The target is a DUF4180 domain-containing protein from Kribbella.

Target sequence: MTDQVVKYGGHVVVAVSPDGPPIKTDQDVVDLIASHYYDEVEWFALPVERLDDAFFGLSSRIAGDIVQRFVMYGHQLAIVGDISHHLADSSNLRAFVDEANRGRQVWFLPDLTTLTERLSA

Starting minibinder sequence: SREERAALWIRLAEPAFRVIAPILEEARRELREASGGRMTEEEIEEELFLLRIRLLRRVGRTLDRVVQ

Here is the predicted structure of the unmutated complex.
């Protein structure tokens, strides 16, 4: 499978392929953004399959590094998929997800349909 | 224009986001002291993570307003 570039309500979204190595370093984020340079991407929808469990362990700093890199490049990020088992294990992760979802830089959503509904409203 | 706003964002982002690391480092030191060494490094990093996300949102909102 490959990344899909689509529009939802005038927003350009890259639905990142679930196939491929984990996205975990600044360079991984830079490479992803660069591969879509000409697509004028607003949102990257990153499936949870592309993230190691370490992303959800907040002491690793991986989530902070990844989110910060997308934000610094002016892109919004949606993490898409079922993370309920991670949320059960960490109150700090629950607080993070709640805080992120109230903003406009990073969202944690169950699926791509939820993202498209939010962007179309 | 959208292109002009995106270019301005990129130019301003690095200096704007540079402030976050020293704020977190000072907060880390204060949390260690206030806890009297009772928190593990893992616990400290977990507590700081929400602060990091709030800082990222604040800087991002400010940049968004500046480039409008």
């Amino acid at each position: 499978m490959t990344d899909q570039v689509v529009k939802y309500g005038g927003h350009v979204v890259v639905a990142v392929s679930p196939d491929g190595p984990p996205i975990k370093t600044d360079q991984d984020v830079v490479d992803l953004i660069a591969s879509h340079y000409y697509d004028e991407v607003e949102w990257f929808a990153l499936p949870v399959e592309r993230l190691d469990d370490a992303f959800f362990g907040l002491s690793s700093r991986i989530a902070g590094d990844i989110v910060q890199r997308f934000v610094m490049y002016g892109h919004q990020l949606a993490i898409v998929g079922d993370i309920s088992h991670h949320l059960a294990d960490s109150s700090n992760l629950r607080a993070f997800v709640d805080e992120a979802n109230r903003g406009r830089q990073v969202w944690f959503l169950p699926d791509l349909t939820t993202l498209t509904e939010r962007l179309s409203a | 224009s959208r292109e002009e706003r995106a270019a301005l964002w990129i130019r301003l982002a690095e200096p704007a986001f540079r402030v976050i690391a020293p704020i977190l480092e000072e907060a880390r030191r204060e949390l260690r002291e206030a806890s009297g060494g009772r928190m593990t490094e893992e616990e400290i990093e977990e507590e700081l993570f929400l602060l990091r996300i709030r800082l990222l949102r604040r800087v991002g909102r400010t940049l968004d307003r500046v480039v409008q």

Nothing here comes from measurement; every structure and every effect on binding is predicted.

## Variant 1

How does phenylalanine in place of the binder's Arg57 look for binding?

Prediction: Promising; binding improves greatly. Arg57, on the second helix, forms a salt bridge with the target's Glu99. Phenylalanine instead packs against Glu99, Ala100, Gln105 and Val106, suggesting that this partly nonpolar patch rewards a ring more than a charge. The substitution is kept.

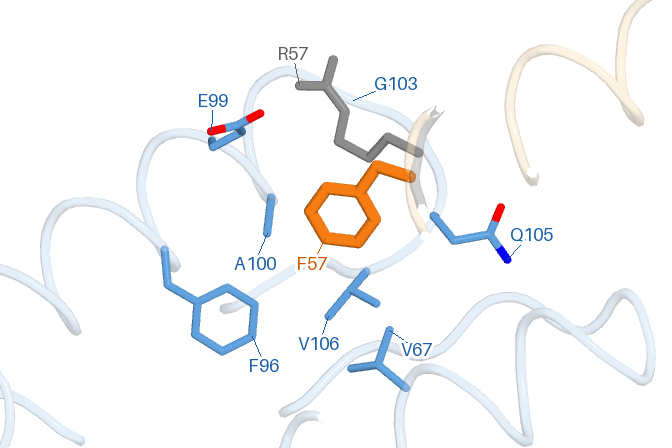
Phenylalanine (orange) in place of Arg57 (gray), with target residues (blue) including Glu99, Ala100, Gln105 and Val106. The close-ups each come from a single predicted structure, whose polar contacts are dashed; the description keeps to bonds found in a majority of the models.

## Variant 2

Does alanine in place of the binder's Gly60 raise, lower or preserve binding?

Prediction: It roughly preserves it. Glycine grazes the target's Val71 and Gln105, while alanine rests against Gln105. Some packing disappears elsewhere, perhaps offsetting the gain. Gly60 stays.

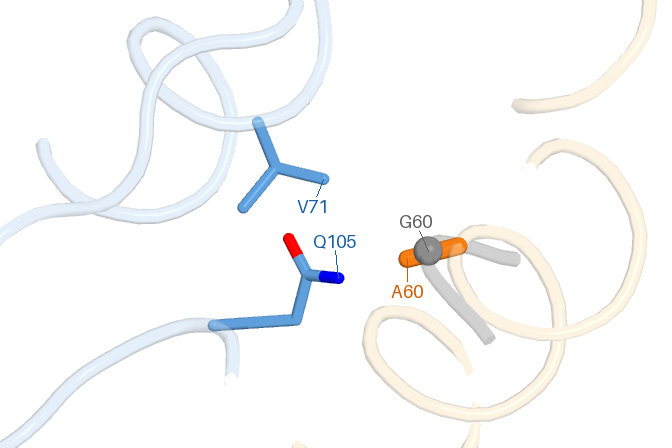
Alanine in place of Gly60, with target Val71 and Gln105.

## Variant 3

Statement: glutamine in place of the binder's Arg2 would impair recognition of the target. True?

Prediction: Not true; recognition stays about steady. Arg2, near the start of the first helix, packs against the target's Glu40, forming a salt bridge and a backbone hydrogen bond. Glutamine only brushes Glu40, so that pairing seems dispensable. Arg2 is retained.

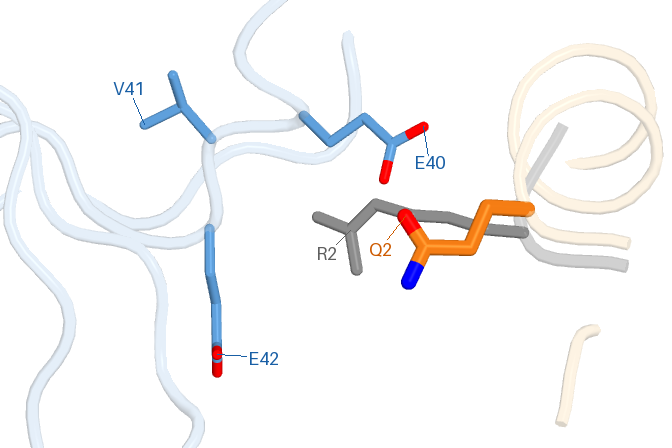
Glutamine in place of Arg2, with target Glu40, Val41 and Glu42.

## Variant 4

What does tryptophan in place of the binder's Phe49 do to binding?

Prediction: It impairs binding severely. Both rings pack against the target's Leu58, Ala63 and Phe96, and tryptophan adds backbone hydrogen bonds to target Gly57 and Ser60. However, the binder's Glu45 loses its salt bridge with target Arg61, and its Glu46 loses a hydrogen bond to target Asn92. The bulkier ring may unsettle its neighbours. Phe49 stays.

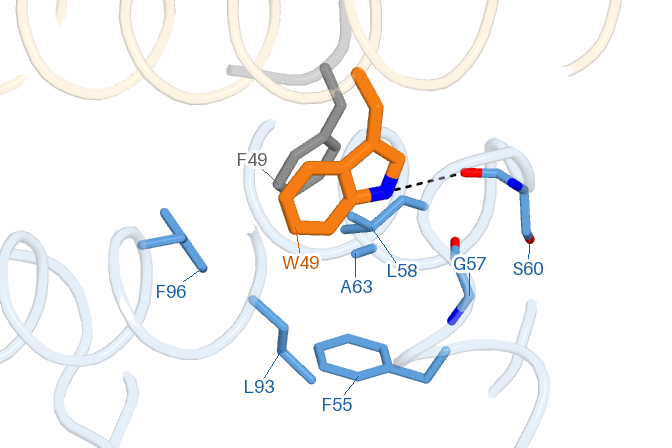
Tryptophan in place of Phe49, with target Gly57, Leu58, Ser60, Ala63 and Phe96.

## Variant 5

How does glutamate in place of the binder's Arg32 look for binding?

Prediction: Unremarkable, with binding essentially unchanged. Neither side chain at this first-helix position has lasting contact with the target, which probably explains why reversing the charge matters little. The substitution is dropped.

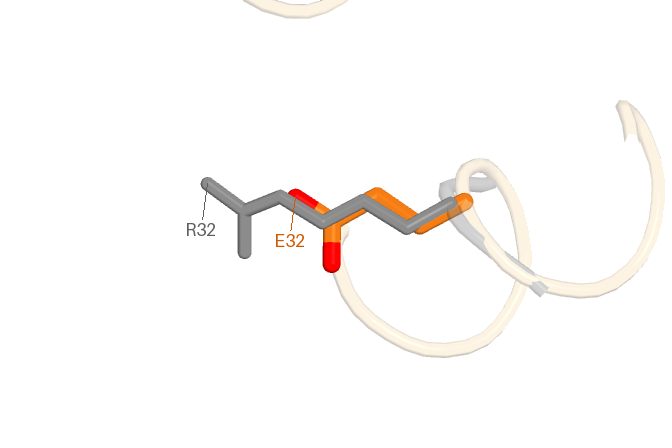
Glutamate in place of Arg32, with no target residue close enough to show.

## Variant 6

Does tryptophan in place of the binder's Phe57 raise, lower or preserve binding?

Prediction: It lowers it. Tryptophan keeps the target's Gln105 and Val106 and reaches Val67, but gives up Glu99 and Ala100. The binder's first helix also loses contacts with target Glu40, Val71 and Tyr73. The patch appears to fit the smaller ring better, and Phe57 remains.

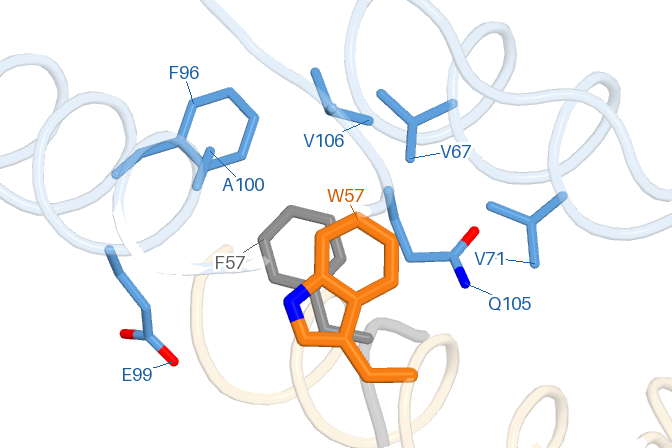
Tryptophan in place of Phe57, with target Val67, Glu99, Ala100, Gln105 and Val106.

## Variant 7

Statement: valine in place of the binder's Arg52 would impair recognition of the target. True?

Prediction: True; recognition is badly impaired. From the second helix, Arg52 packs on the target's Gly64, forms a salt bridge with Asp65 and hydrogen-bonds to Gln68. Valine holds none of these, presumably because it is short and nonpolar. Arg52 stays.

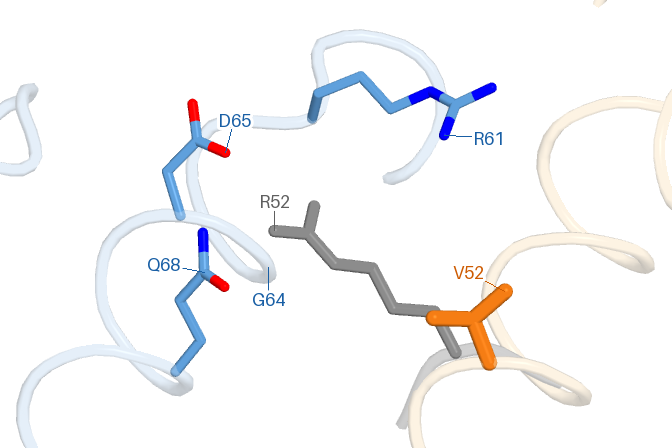
Valine in place of Arg52, with target Gly64, Asp65 and Gln68.

## Variant 8

What does arginine in place of the binder's Trp9 do to binding?

Prediction: It enhances binding. On the first helix, Trp9 packs against the target's Gly74 and hydrogen-bonds to the backbone of Val71. Arginine does both and also bonds to the backbone of Met72, so a flexible hydrogen-bond donor may suit these carbonyls. The binder's Arg2 and Ile10 gain contacts with target Tyr37 and Met72 respectively, although salt bridges to target Glu40 and Arg61 are lost. Arg9 joins Phe57 in the best design so far.

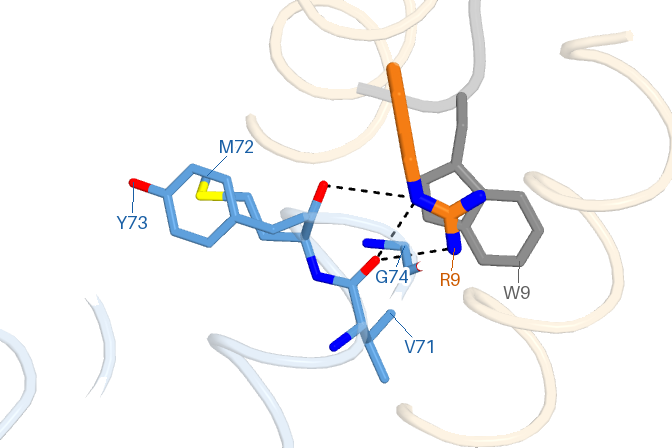
Arginine in place of Trp9, with target Val71, Met72, Tyr73 and Gly74.

## Variant 9

How does alanine in place of the binder's Glu33 look for binding?

Prediction: Unremarkable; binding stays about the same. Neither residue engages the target from this spot on the first helix, so removing the charge breaks no interface contact. Glu33 is retained.

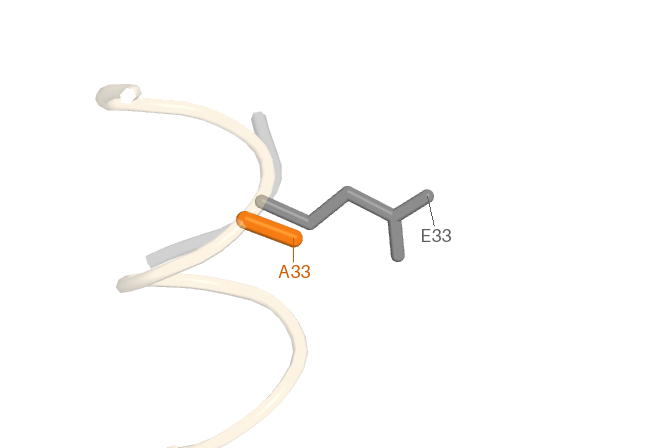
Alanine in place of Glu33, with no target residue near enough to draw.

## Variant 10

Does arginine in place of the binder's Ala34 raise, lower or preserve binding?

Prediction: It more or less preserves it. Alanine has no lasting target contact here, and even the long arginine finds no partner. Ala34 stays.

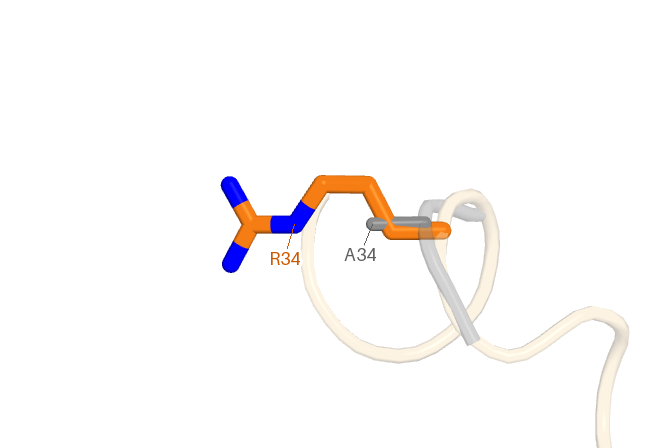
Arginine in place of Ala34, with no target residue close enough to appear.

## Variant 11

Statement: glutamine in place of the binder's Phe49 would impair recognition of the target. True?

Prediction: Not true; recognition improves. Phenylalanine packs against the target's Leu58, Ala63, Gly64 and Phe96, whereas glutamine lies against Leu58 and Arg61. The binder's Glu45 regains its salt bridge with Arg61, and its Ile53 now packs on Gly64, although its Arg9 loses the hydrogen bond to Met72. Together with the tryptophan result, this suggests that a slimmer, polar side chain lets its neighbours settle better. Gln49 is carried forward.

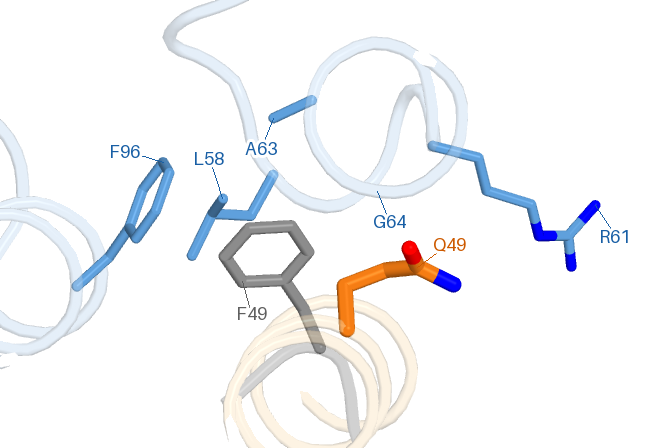
Glutamine in place of Phe49, with target Leu58, Arg61, Ala63, Gly64 and Phe96.

## Variant 12

What does glutamine in place of the binder's Leu50 do to binding?

Prediction: It leaves binding about unchanged. Leucine packs against the target's Asn92, Ala95 and Phe96, while glutamine keeps only Asn92. The contacts do not explain why the lost packing costs so little. Leu50 remains.

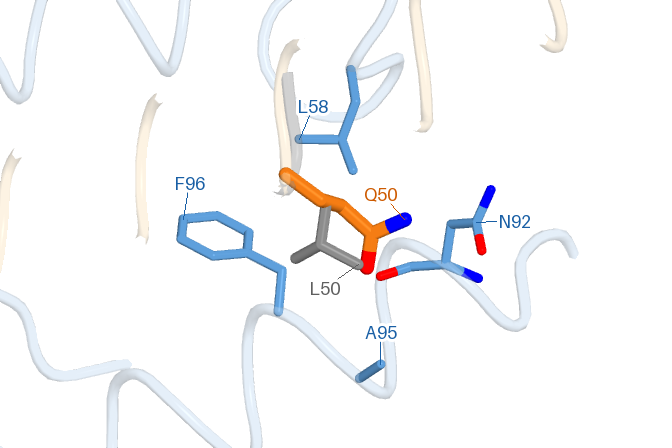
Glutamine in place of Leu50, with target Asn92, Ala95 and Phe96.

## Variant 13

How does glutamine in place of the binder's Arg54 look for binding?

Prediction: Unremarkable, with little change in binding. Both side chains pack on the target's Glu99. Glutamine trades the salt bridge for a hydrogen bond, which apparently serves about as well. Arg54 stays.

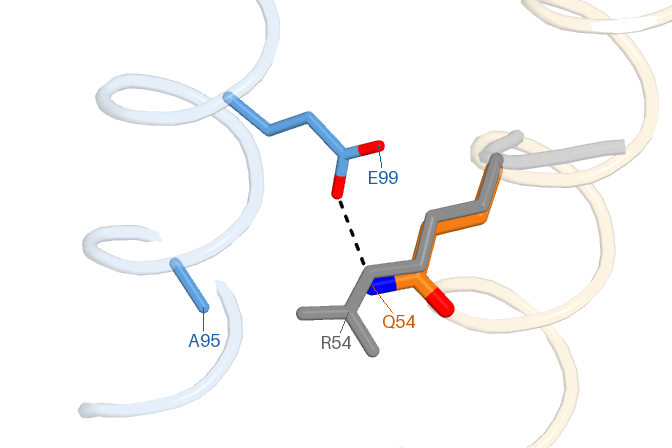
Glutamine in place of Arg54, with target Ala95 and Glu99.

## Variant 14

Does isoleucine in place of the binder's Glu3 raise, lower or preserve binding?

Prediction: It roughly preserves it. Glutamate hydrogen-bonds to the target's Tyr37, which isoleucine merely grazes, and the binder's Arg2 stops packing on that ring. These contacts at the helix tip seem to contribute little. Glu3 is retained.

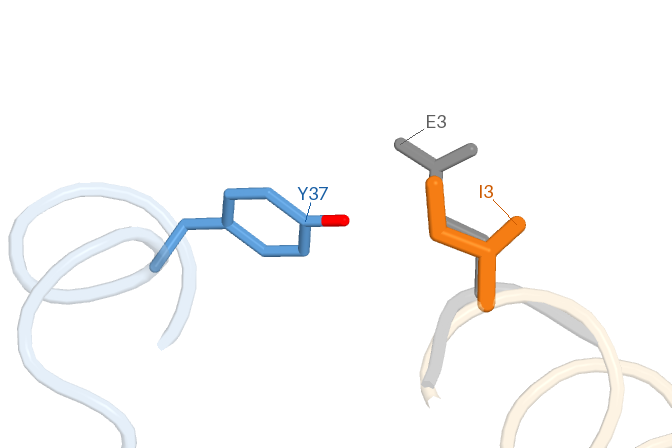
Isoleucine in place of Glu3, with target Tyr37.

## Variant 15

Statement: arginine in place of the binder's Glu47 would impair recognition of the target. True?

Prediction: Not true; recognition holds about steady. Glutamate hydrogen-bonds to the target's Asn92, which arginine only skims. The binder's Glu46 shifts its packing from target Ser59 to Asn92, possibly compensating. Glu47 stays.

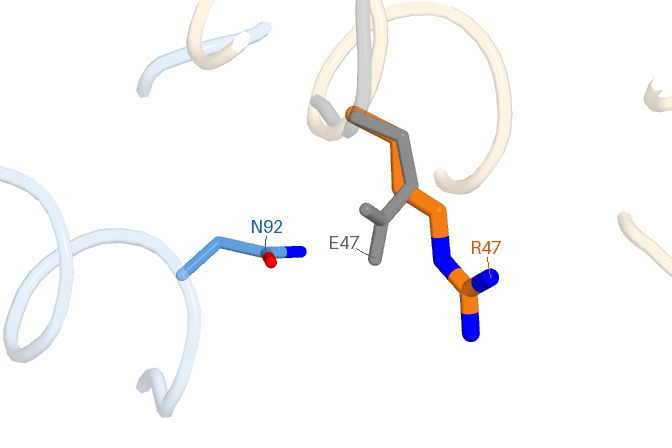
Arginine in place of Glu47, with target Asn92.

## Variant 16

What does leucine in place of the binder's Glu42 do to binding?

Prediction: It leaves binding much as it is. Early in the second helix, either residue makes only glancing contact with the target's Ser59, so leucine probably has little surface to bury. The substitution is dropped.

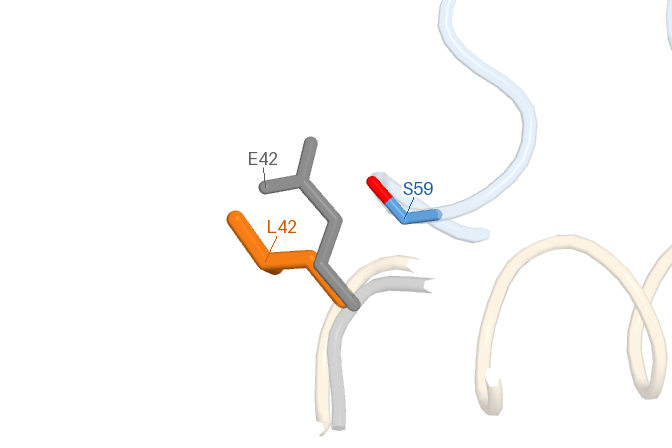
Leucine in place of Glu42, with target Ser59.

## Variant 17

How does alanine in place of the binder's Leu63 look for binding?

Prediction: Poor; binding deteriorates. Leucine, late in the second helix, only brushes the target's Val71, and alanine loses even that. So light a contact hardly explains the result. The binder's Ala13 also stops packing on target Met72, so Leu63 may help position the first helix. Leu63 stays.

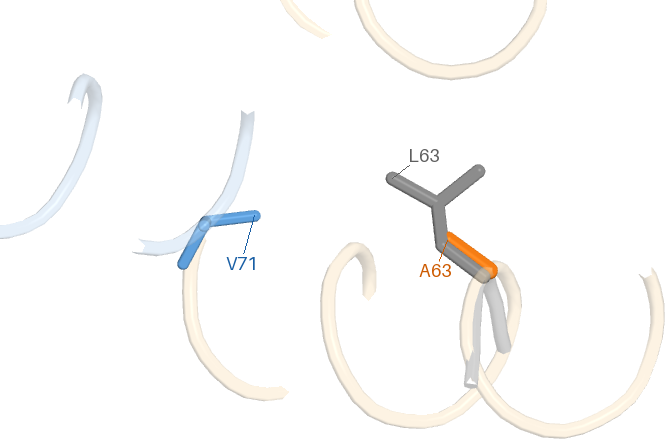
Alanine in place of Leu63, with target Val71.

## What the predictions favor

The best design overall is variant 11, which carries Arg9, Gln49 and Phe57 and is predicted to bind far better than the starting design.

Final sequence: SREERAALRIRLAEPAFRVIAPILEEARRELREASGGRMTEEEIEEELQLLRIRLLFRVGRTLDRVVQ

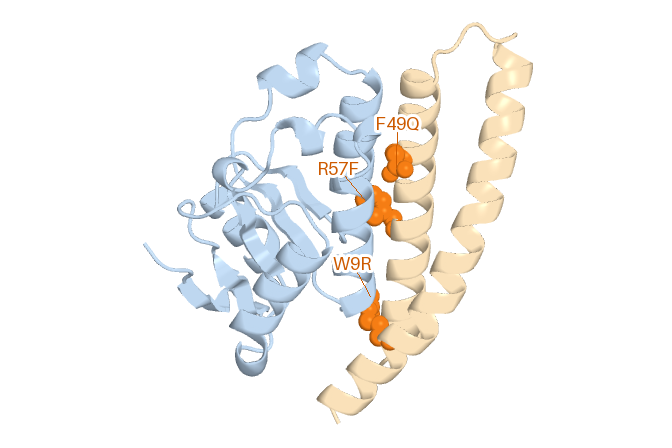
The final complex, with the target pale blue, the binder pale orange and the side chains that differ from the start as orange spheres.

On the binder's second helix, the predictions favor phenylalanine at 57, against the target's Val67, Phe96, Glu99, Ala100, Gln105 and Val106. They favor arginine at 52 to reach target Asp65 and Gln68, a slim polar glutamine at 49 beside target Leu58 and Arg61, and leucine over alanine at 63.

On the first helix, they favor arginine at 9, donating a hydrogen bond to the target's backbone at Val71. The binder's Ile10, Ala13 and Phe17 pack around target Met72, and its Ile53 and Leu56 supply further nonpolar contact from the second helix, though none of these is varied.

Binder positions 2, 3, 32, 33, 34, 42, 47, 50, 54 and 60 each tolerate the one substitution tried, with little predicted gain or loss. The predictions argue against tryptophan at 49 or 57, a return to arginine at 57, and short nonpolar replacements for Arg52 or Leu63.